# Substitutions in a minibinder for a leucine-rich repeat protein

The target is a leucine-rich repeat domain-containing protein from a viral metagenome.

Target sequence: MSIDLSDHGLTTLVGYPFPEGTTELDCSNNDLASLIGCPRGLKKLVCYNNRLTSLVGCPQGLEKLVCHDNRLTSLVGCPQGLTYLSCSTNQLTSLVGCPQGLTAVFCSYNWLSSLEGCPPRLIRLDCHNNHLTSLVGCPQGLVELSCSSNRLTSLEGCPQSLTKLSCCCNQLTSLVGCPQSLEMLDCSCNQITSLDECPPGLMKLRCSDNPLPQNCYDWLDVIVT

Starting binder: GYEKAKKKFEKTVEKLKKDPDIEVEKVVEIMEEVIEEVEDDIDPEDEENRDLLQEGMDEFDKLKLSDESKKAINSGIEILMHQQ

Every structure and outcome here comes from prediction, not from measurement.

## Hydrogen bonds along helices 3 and 4

Binder Gln54 hydrogen-bonds to target Ser146, while binder Asn74 bonds to target Ser108 and His128 and rests against Tyr109. What does Q54H+N74Q do?

It is predicted to weaken binding, so the starting design remains the reference, the best so far and the basis of the next variant. Gln74 keeps the same partners, but His54 touches Ser146 without a hydrogen bond, which may be the cost.

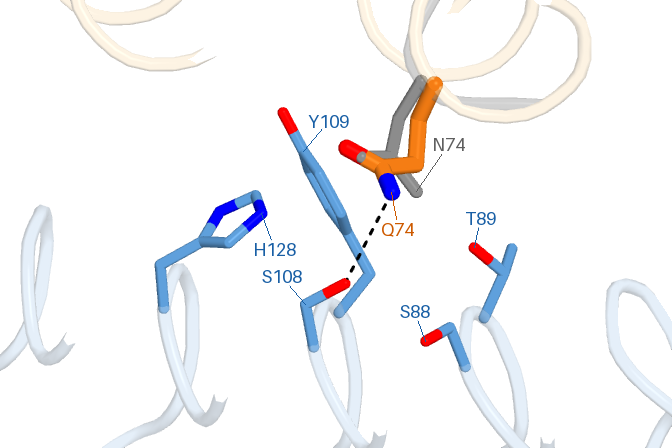
N74Q near target Ser108, Tyr109 and His128, with the old side chain gray, the new one orange and target residues blue. The close-ups each come from a single predicted structure, whose polar contacts are dashed; the discussion ignores those that don't recur across predictions.

Binder Glu47 forms a salt bridge with target Lys164, and binder Glu59 lies near the like charge of target Asp186. How does E47L+Q54V+E59W fare?

The modelled interaction gets far weaker, with no reliable placement of the binder. These hydrophobic replacements probably sacrifice useful polar bonds along helix 3.

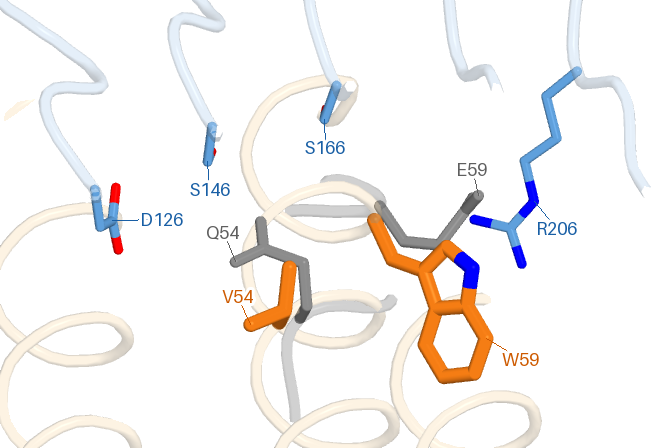
Q54V+E59W with target Asp126, Ser146, Ser166 and Arg206.

On binder helix 4, Glu78 hydrogen-bonds to target Ser86 and Ser88, and His82 to target Tyr84 and Ser86. What follows from Q54A+E78R+H82F?

By the model, this variant is far less likely to bind. Its position is uncertain, though reversing a charge while removing hydrogen-bonding groups plausibly suits this hydroxyl-rich surface poorly.

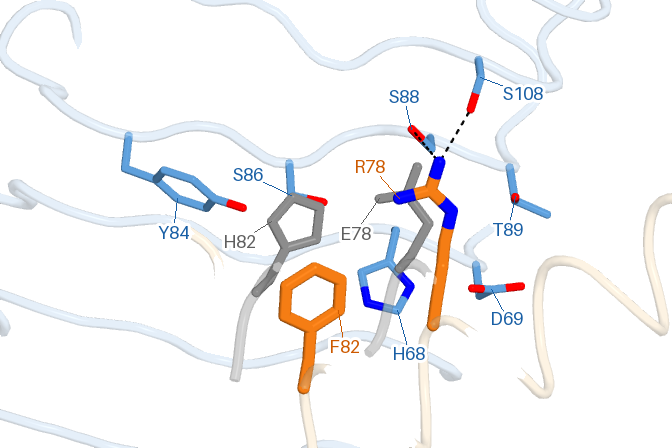
E78R+H82F with target His68, Tyr84, Ser86 and Ser88.

The binder's terminal Gln84 makes backbone hydrogen bonds with target Lys44 and Lys64. What about Q54S+Q84D?

It is predicted to bind far more weakly, and no dependable complex emerges. An acid should suit those lysines, so suspicion falls on Ser54 being too short to reach target Ser146.

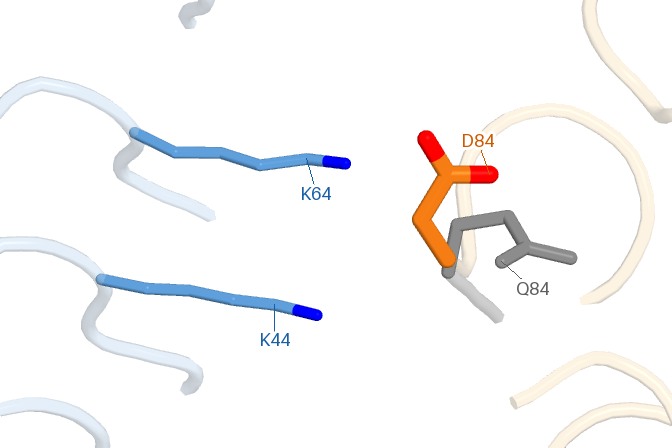
Q84D with target Lys44 and Lys64.

Asp58, on binder helix 3, hydrogen-bonds to target Ser166 near Asp186. What happens with E47W+D58Q, which also replaces a partner of target Lys164?

The variant is inferior by the score. Gln58 still bonds to Ser166, but Trp47 trades the salt bridge for packing against target Arg124 and Glu144, and binder Asp61 loses its bond to target Asn129. The packing apparently fails to repay those losses.

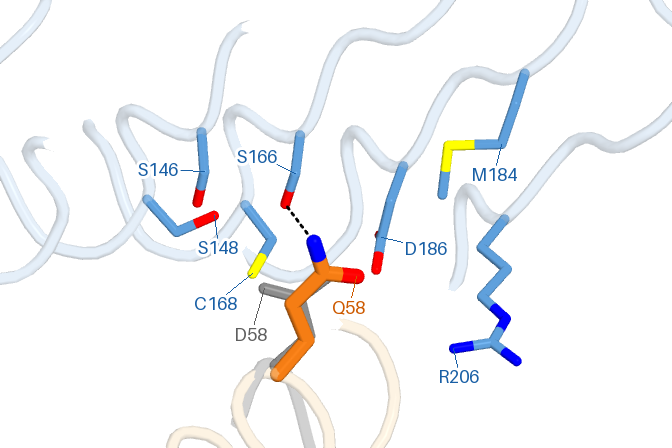
D58Q with target Ser148, Ser166 and Asp186.

Lys70, on binder helix 4, leans on target Tyr109. How does Q54A+K70F compare?

Binding is predicted to weaken greatly, and the starting design stays the reference. The binder cannot be placed with confidence. Alanine cannot reproduce the Gln54 hydrogen bond, but Phe70 may share the blame.

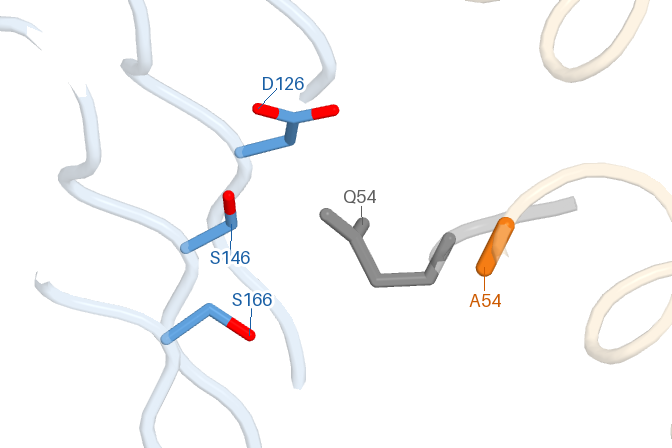
Q54A, laid onto the earlier design's pose, with target Asp126, Ser146 and Ser166.

## The edges of the interface

Binder Asp46 sits in a loop without a lasting target partner, while Met81 on helix 4 touches target Phe106. What is the effect of D46E+M81R?

This variant is predicted to bind more tightly and becomes the reference. Arg81 still touches Phe106 and adds a salt bridge to target Asp126, while binder Asp51 and Met57 gain packing against target Met184 and His128, respectively. A few polar contacts lapse elsewhere. Glu46 stays unengaged, so arginine, with its greasy stem and charged tip, is the likelier contributor, though it is not tested alone.

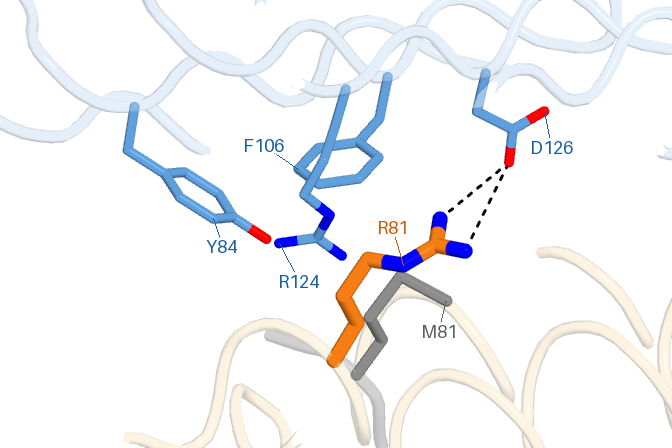
M81R with target Phe106, Arg124 and Asp126.

On binder helix 1, Lys4 hydrogen-bonds to target Ser6 and pairs with Asp26. Where does K4Q+Q54S lead?

It is far inferior by the score. Neither new residue holds a target contact, and binder Glu45 loses its salt bridge to target Arg124. Losing polar anchors in separate places probably explains the drop.

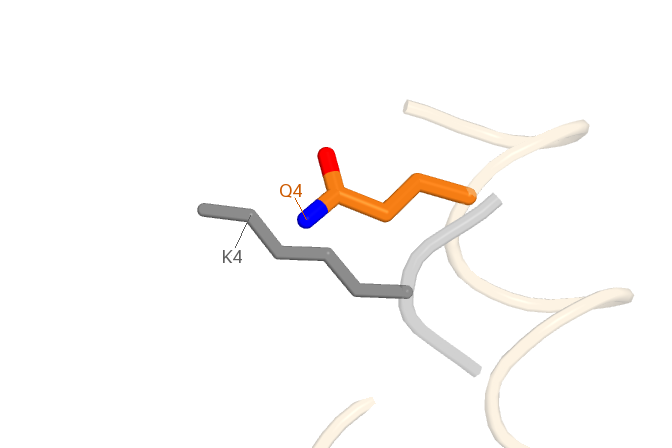
K4Q, with the old binder laid onto the new pose and no target residue near enough to draw.

## The charged stretch of helix 3 and its neighbors

Binder Asp58 now hydrogen-bonds to target Ser148 and Ser166, and binder Lys71 lies against target Thr89 and Tyr109. What does D58N+K71P bring?

The modelled interaction gets much weaker, leaving no trustworthy contacts to inspect. Proline lacks a backbone amide hydrogen and may distort helix 4, although its effect cannot be separated from that of Asn58.

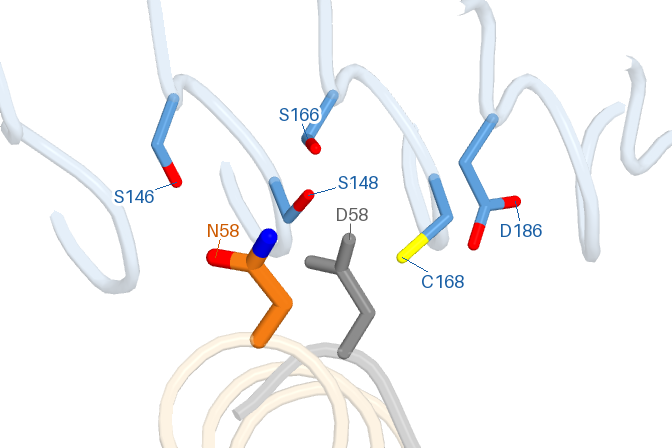
D58N, laid onto the earlier design's pose, with target Ser148, Ser166 and Asp186.

Binder Glu59 pairs with target Arg206, binder Asp61 hydrogen-bonds to target Asn129 and Ser149, and binder Ile79 touches target Tyr48. How does E59Y+D61Q+I79Q do?

It is predicted to bind much more weakly. Tyr59 hydrogen-bonds to Arg206, Gln61 adds a bond to target Tyr109, and Gln79 still meets Tyr48. New hydrogen bonds may not make up for a lost salt bridge and a less hydrophobic contact.

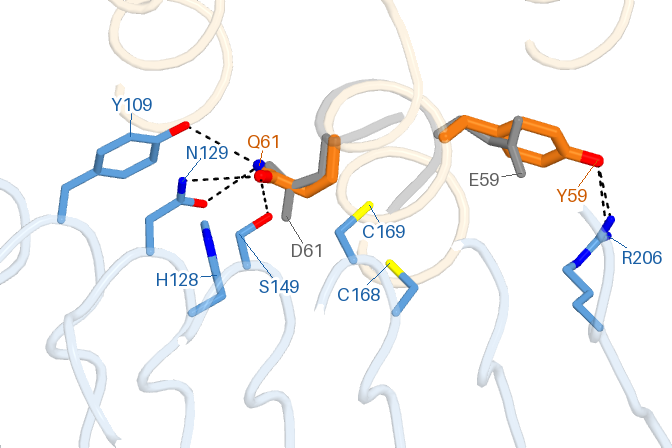
E59Y+D61Q with target Tyr109, Asn129, Ser149 and Arg206.

Binder Glu55 forms a salt bridge with target Lys204, one helical turn from the serine-bound Asp58. What results from E55R+D58E?

The variant is much less likely to bind, by the model. Arg55 gives up the bridge and sits near target Arg206, suggesting repulsion. The longer Glu58 keeps its bond to target Ser166 but not Ser148.

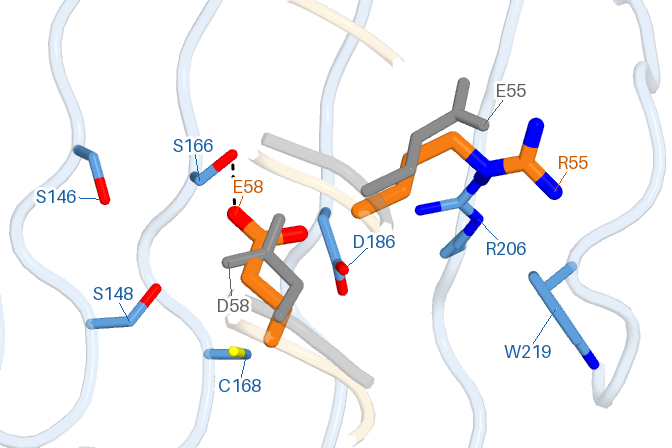
E55R+D58E with target Ser166, Asp186 and Arg206.

Binder Lys62 stretches across target Cys168, Ser188 and Cys189 and pairs with Asp186. What about K62R+K70F+R81I, which also alters partners of target Tyr109, Phe106 and Asp126?

Predicted binding weakens sharply, so the reference still carries only D46E+M81R. No convincing arrangement is found. Ile81 cannot pair with Asp126, and bulkier groups at 62 and 70 may also fit poorly.

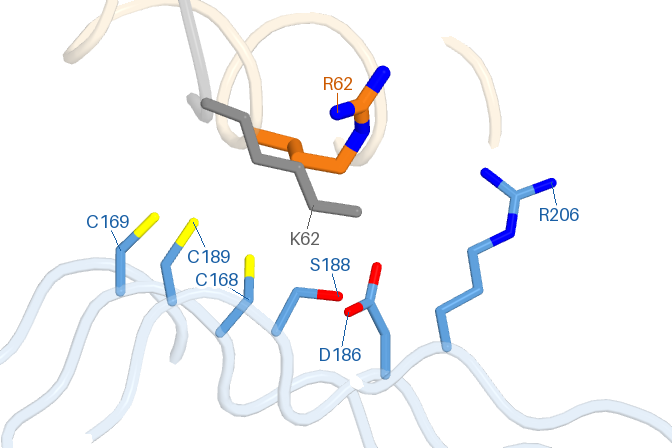
K62R, laid onto the earlier design's pose, with target Cys168, Asp186 and Ser188.

Tyr2 and Lys7 on binder helix 1 have no regular target partners, whereas Asp61 bonds to target Asn129 and Ser149. How does Y2M+K7E+D61N compare?

It is superior by the score, and all three substitutions enter the reference. Asn61 keeps the Ser149 bond, Met2 and Glu7 remain unengaged, and binder Lys4 and Asp58 lose contacts. The contacts do not explain this gain.

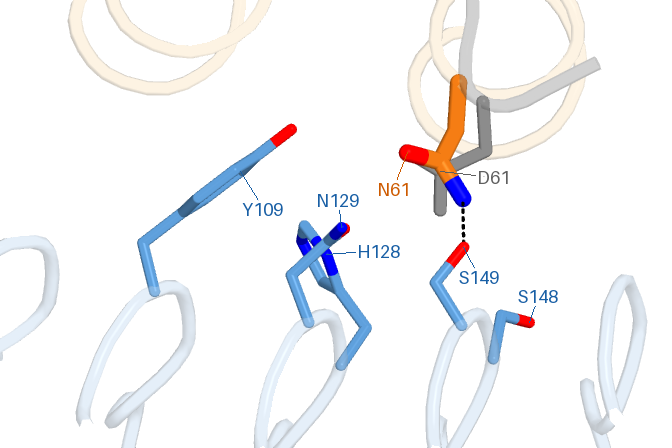
D61N with target Tyr109, Asn129 and Ser149.

## Helix 4 and the tail

In the binder's tail, Gln83 has no stable partner and Gln84 only grazes target Lys44. What does Q83R+Q84H change?

The modelled interaction gets stronger, making this the reference. Arg83 remains free and His84 merely brushes target Lys44 and Lys64. However, binder Glu78 regains a hydrogen bond to target Ser88, and binder His82 to target Tyr84 and Ser86, so the tail may help seat helix 4.

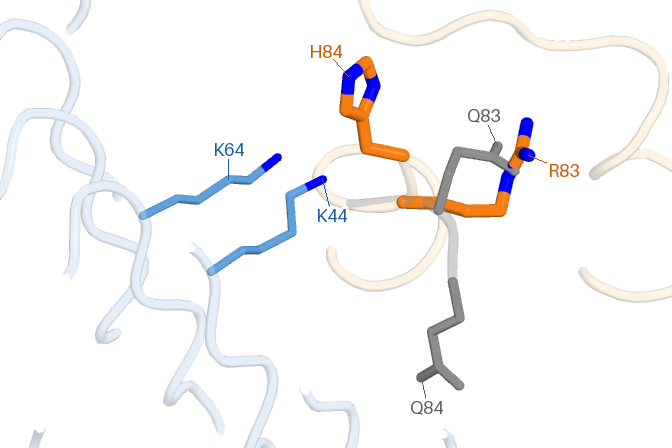
Q83R+Q84H, with the old binder laid onto the new pose, near target Lys44 and Lys64.

Binder Asn74 bonds to target Ser108 and His128, and binder Arg81 pairs with target Asp126 near the positive Arg124. How does N74H+R81F fare?

It is predicted to weaken binding greatly. His74 keeps the Ser108 bond but only rests against His128, and Phe81 meets target Phe106 without a salt bridge. Ring packing seems a poor replacement for these polar interactions.

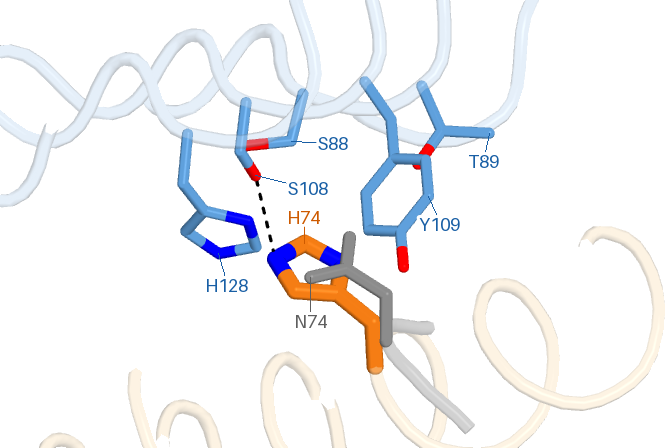
N74H with target Ser108, Tyr109 and His128.

Binder His82 nestles among target Val66, Tyr84, Ser86 and Phe106, bonding to the hydroxyls. What happens with Q54I+R81L+H82F, which also replaces partners of target Ser146 and Asp126?

By the score it is far inferior, and the reference stands. Ile54 scarcely reaches target Glu144, and Leu81 retains only Phe106. Phe82 keeps much of the packing and makes a backbone bond to target Lys44, but cannot bond to the hydroxyls. Again, the lost polar contacts probably matter.

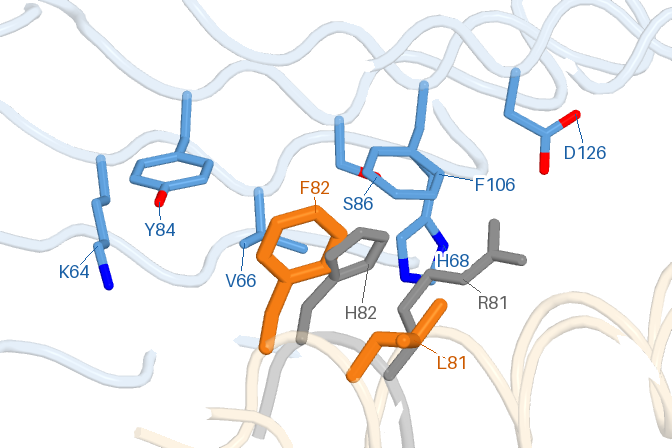
R81L+H82F with target Val66, Tyr84, Ser86, Phe106 and Asp126.

## The interface as a whole

The best design carries Y2M+K7E+D46E+D61N+M81R+Q83R+Q84H. Its interface is modelled with confidence, and it is predicted to bind far more tightly than the start.

Final binder: GMEKAKEKFEKTVEKLKKDPDIEVEKVVEIMEEVIEEVEDDIDPEEEENRDLLQEGMDEFNKLKLSDESKKAINSGIEILRHRH

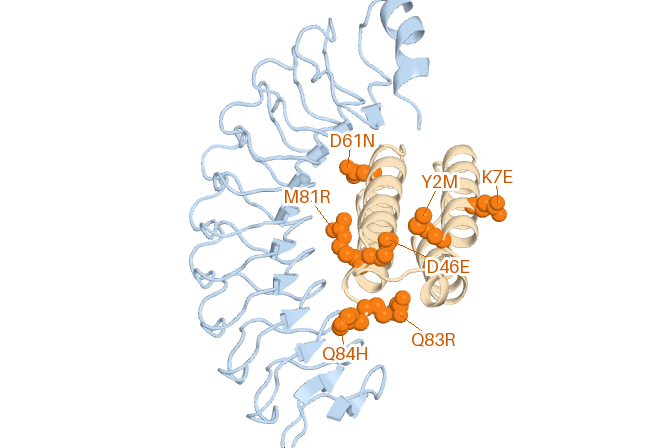
The final complex, with the target pale blue, the binder pale orange and side chains that differ from the start as orange spheres.

The predictions favor a largely polar interface carried by binder helices 3 and 4. Because substitutions always come in groups, individual preferences are inferences.

On helix 3, they favor acids at 47, 51, 55 and 59 facing target Lys164, Lys204 and Arg206, with binder Arg50 and Lys62 meeting target Glu144 and Asp186. Binder Gln54, Asp58 and Asn61 supply hydrogen bonds to the target's serines.

On helix 4, they favor hydrogen bonding by Asn74, Glu78 and His82, hydrophobic Ile79 against target Tyr48, and Arg81 reaching both target Phe106 and Asp126, followed by an arginine-histidine tail.

They argue against replacing Gln54, reversing the charge at 55 or 78, placing proline in helix 4, and trading matched polar contacts for hydrophobic bulk.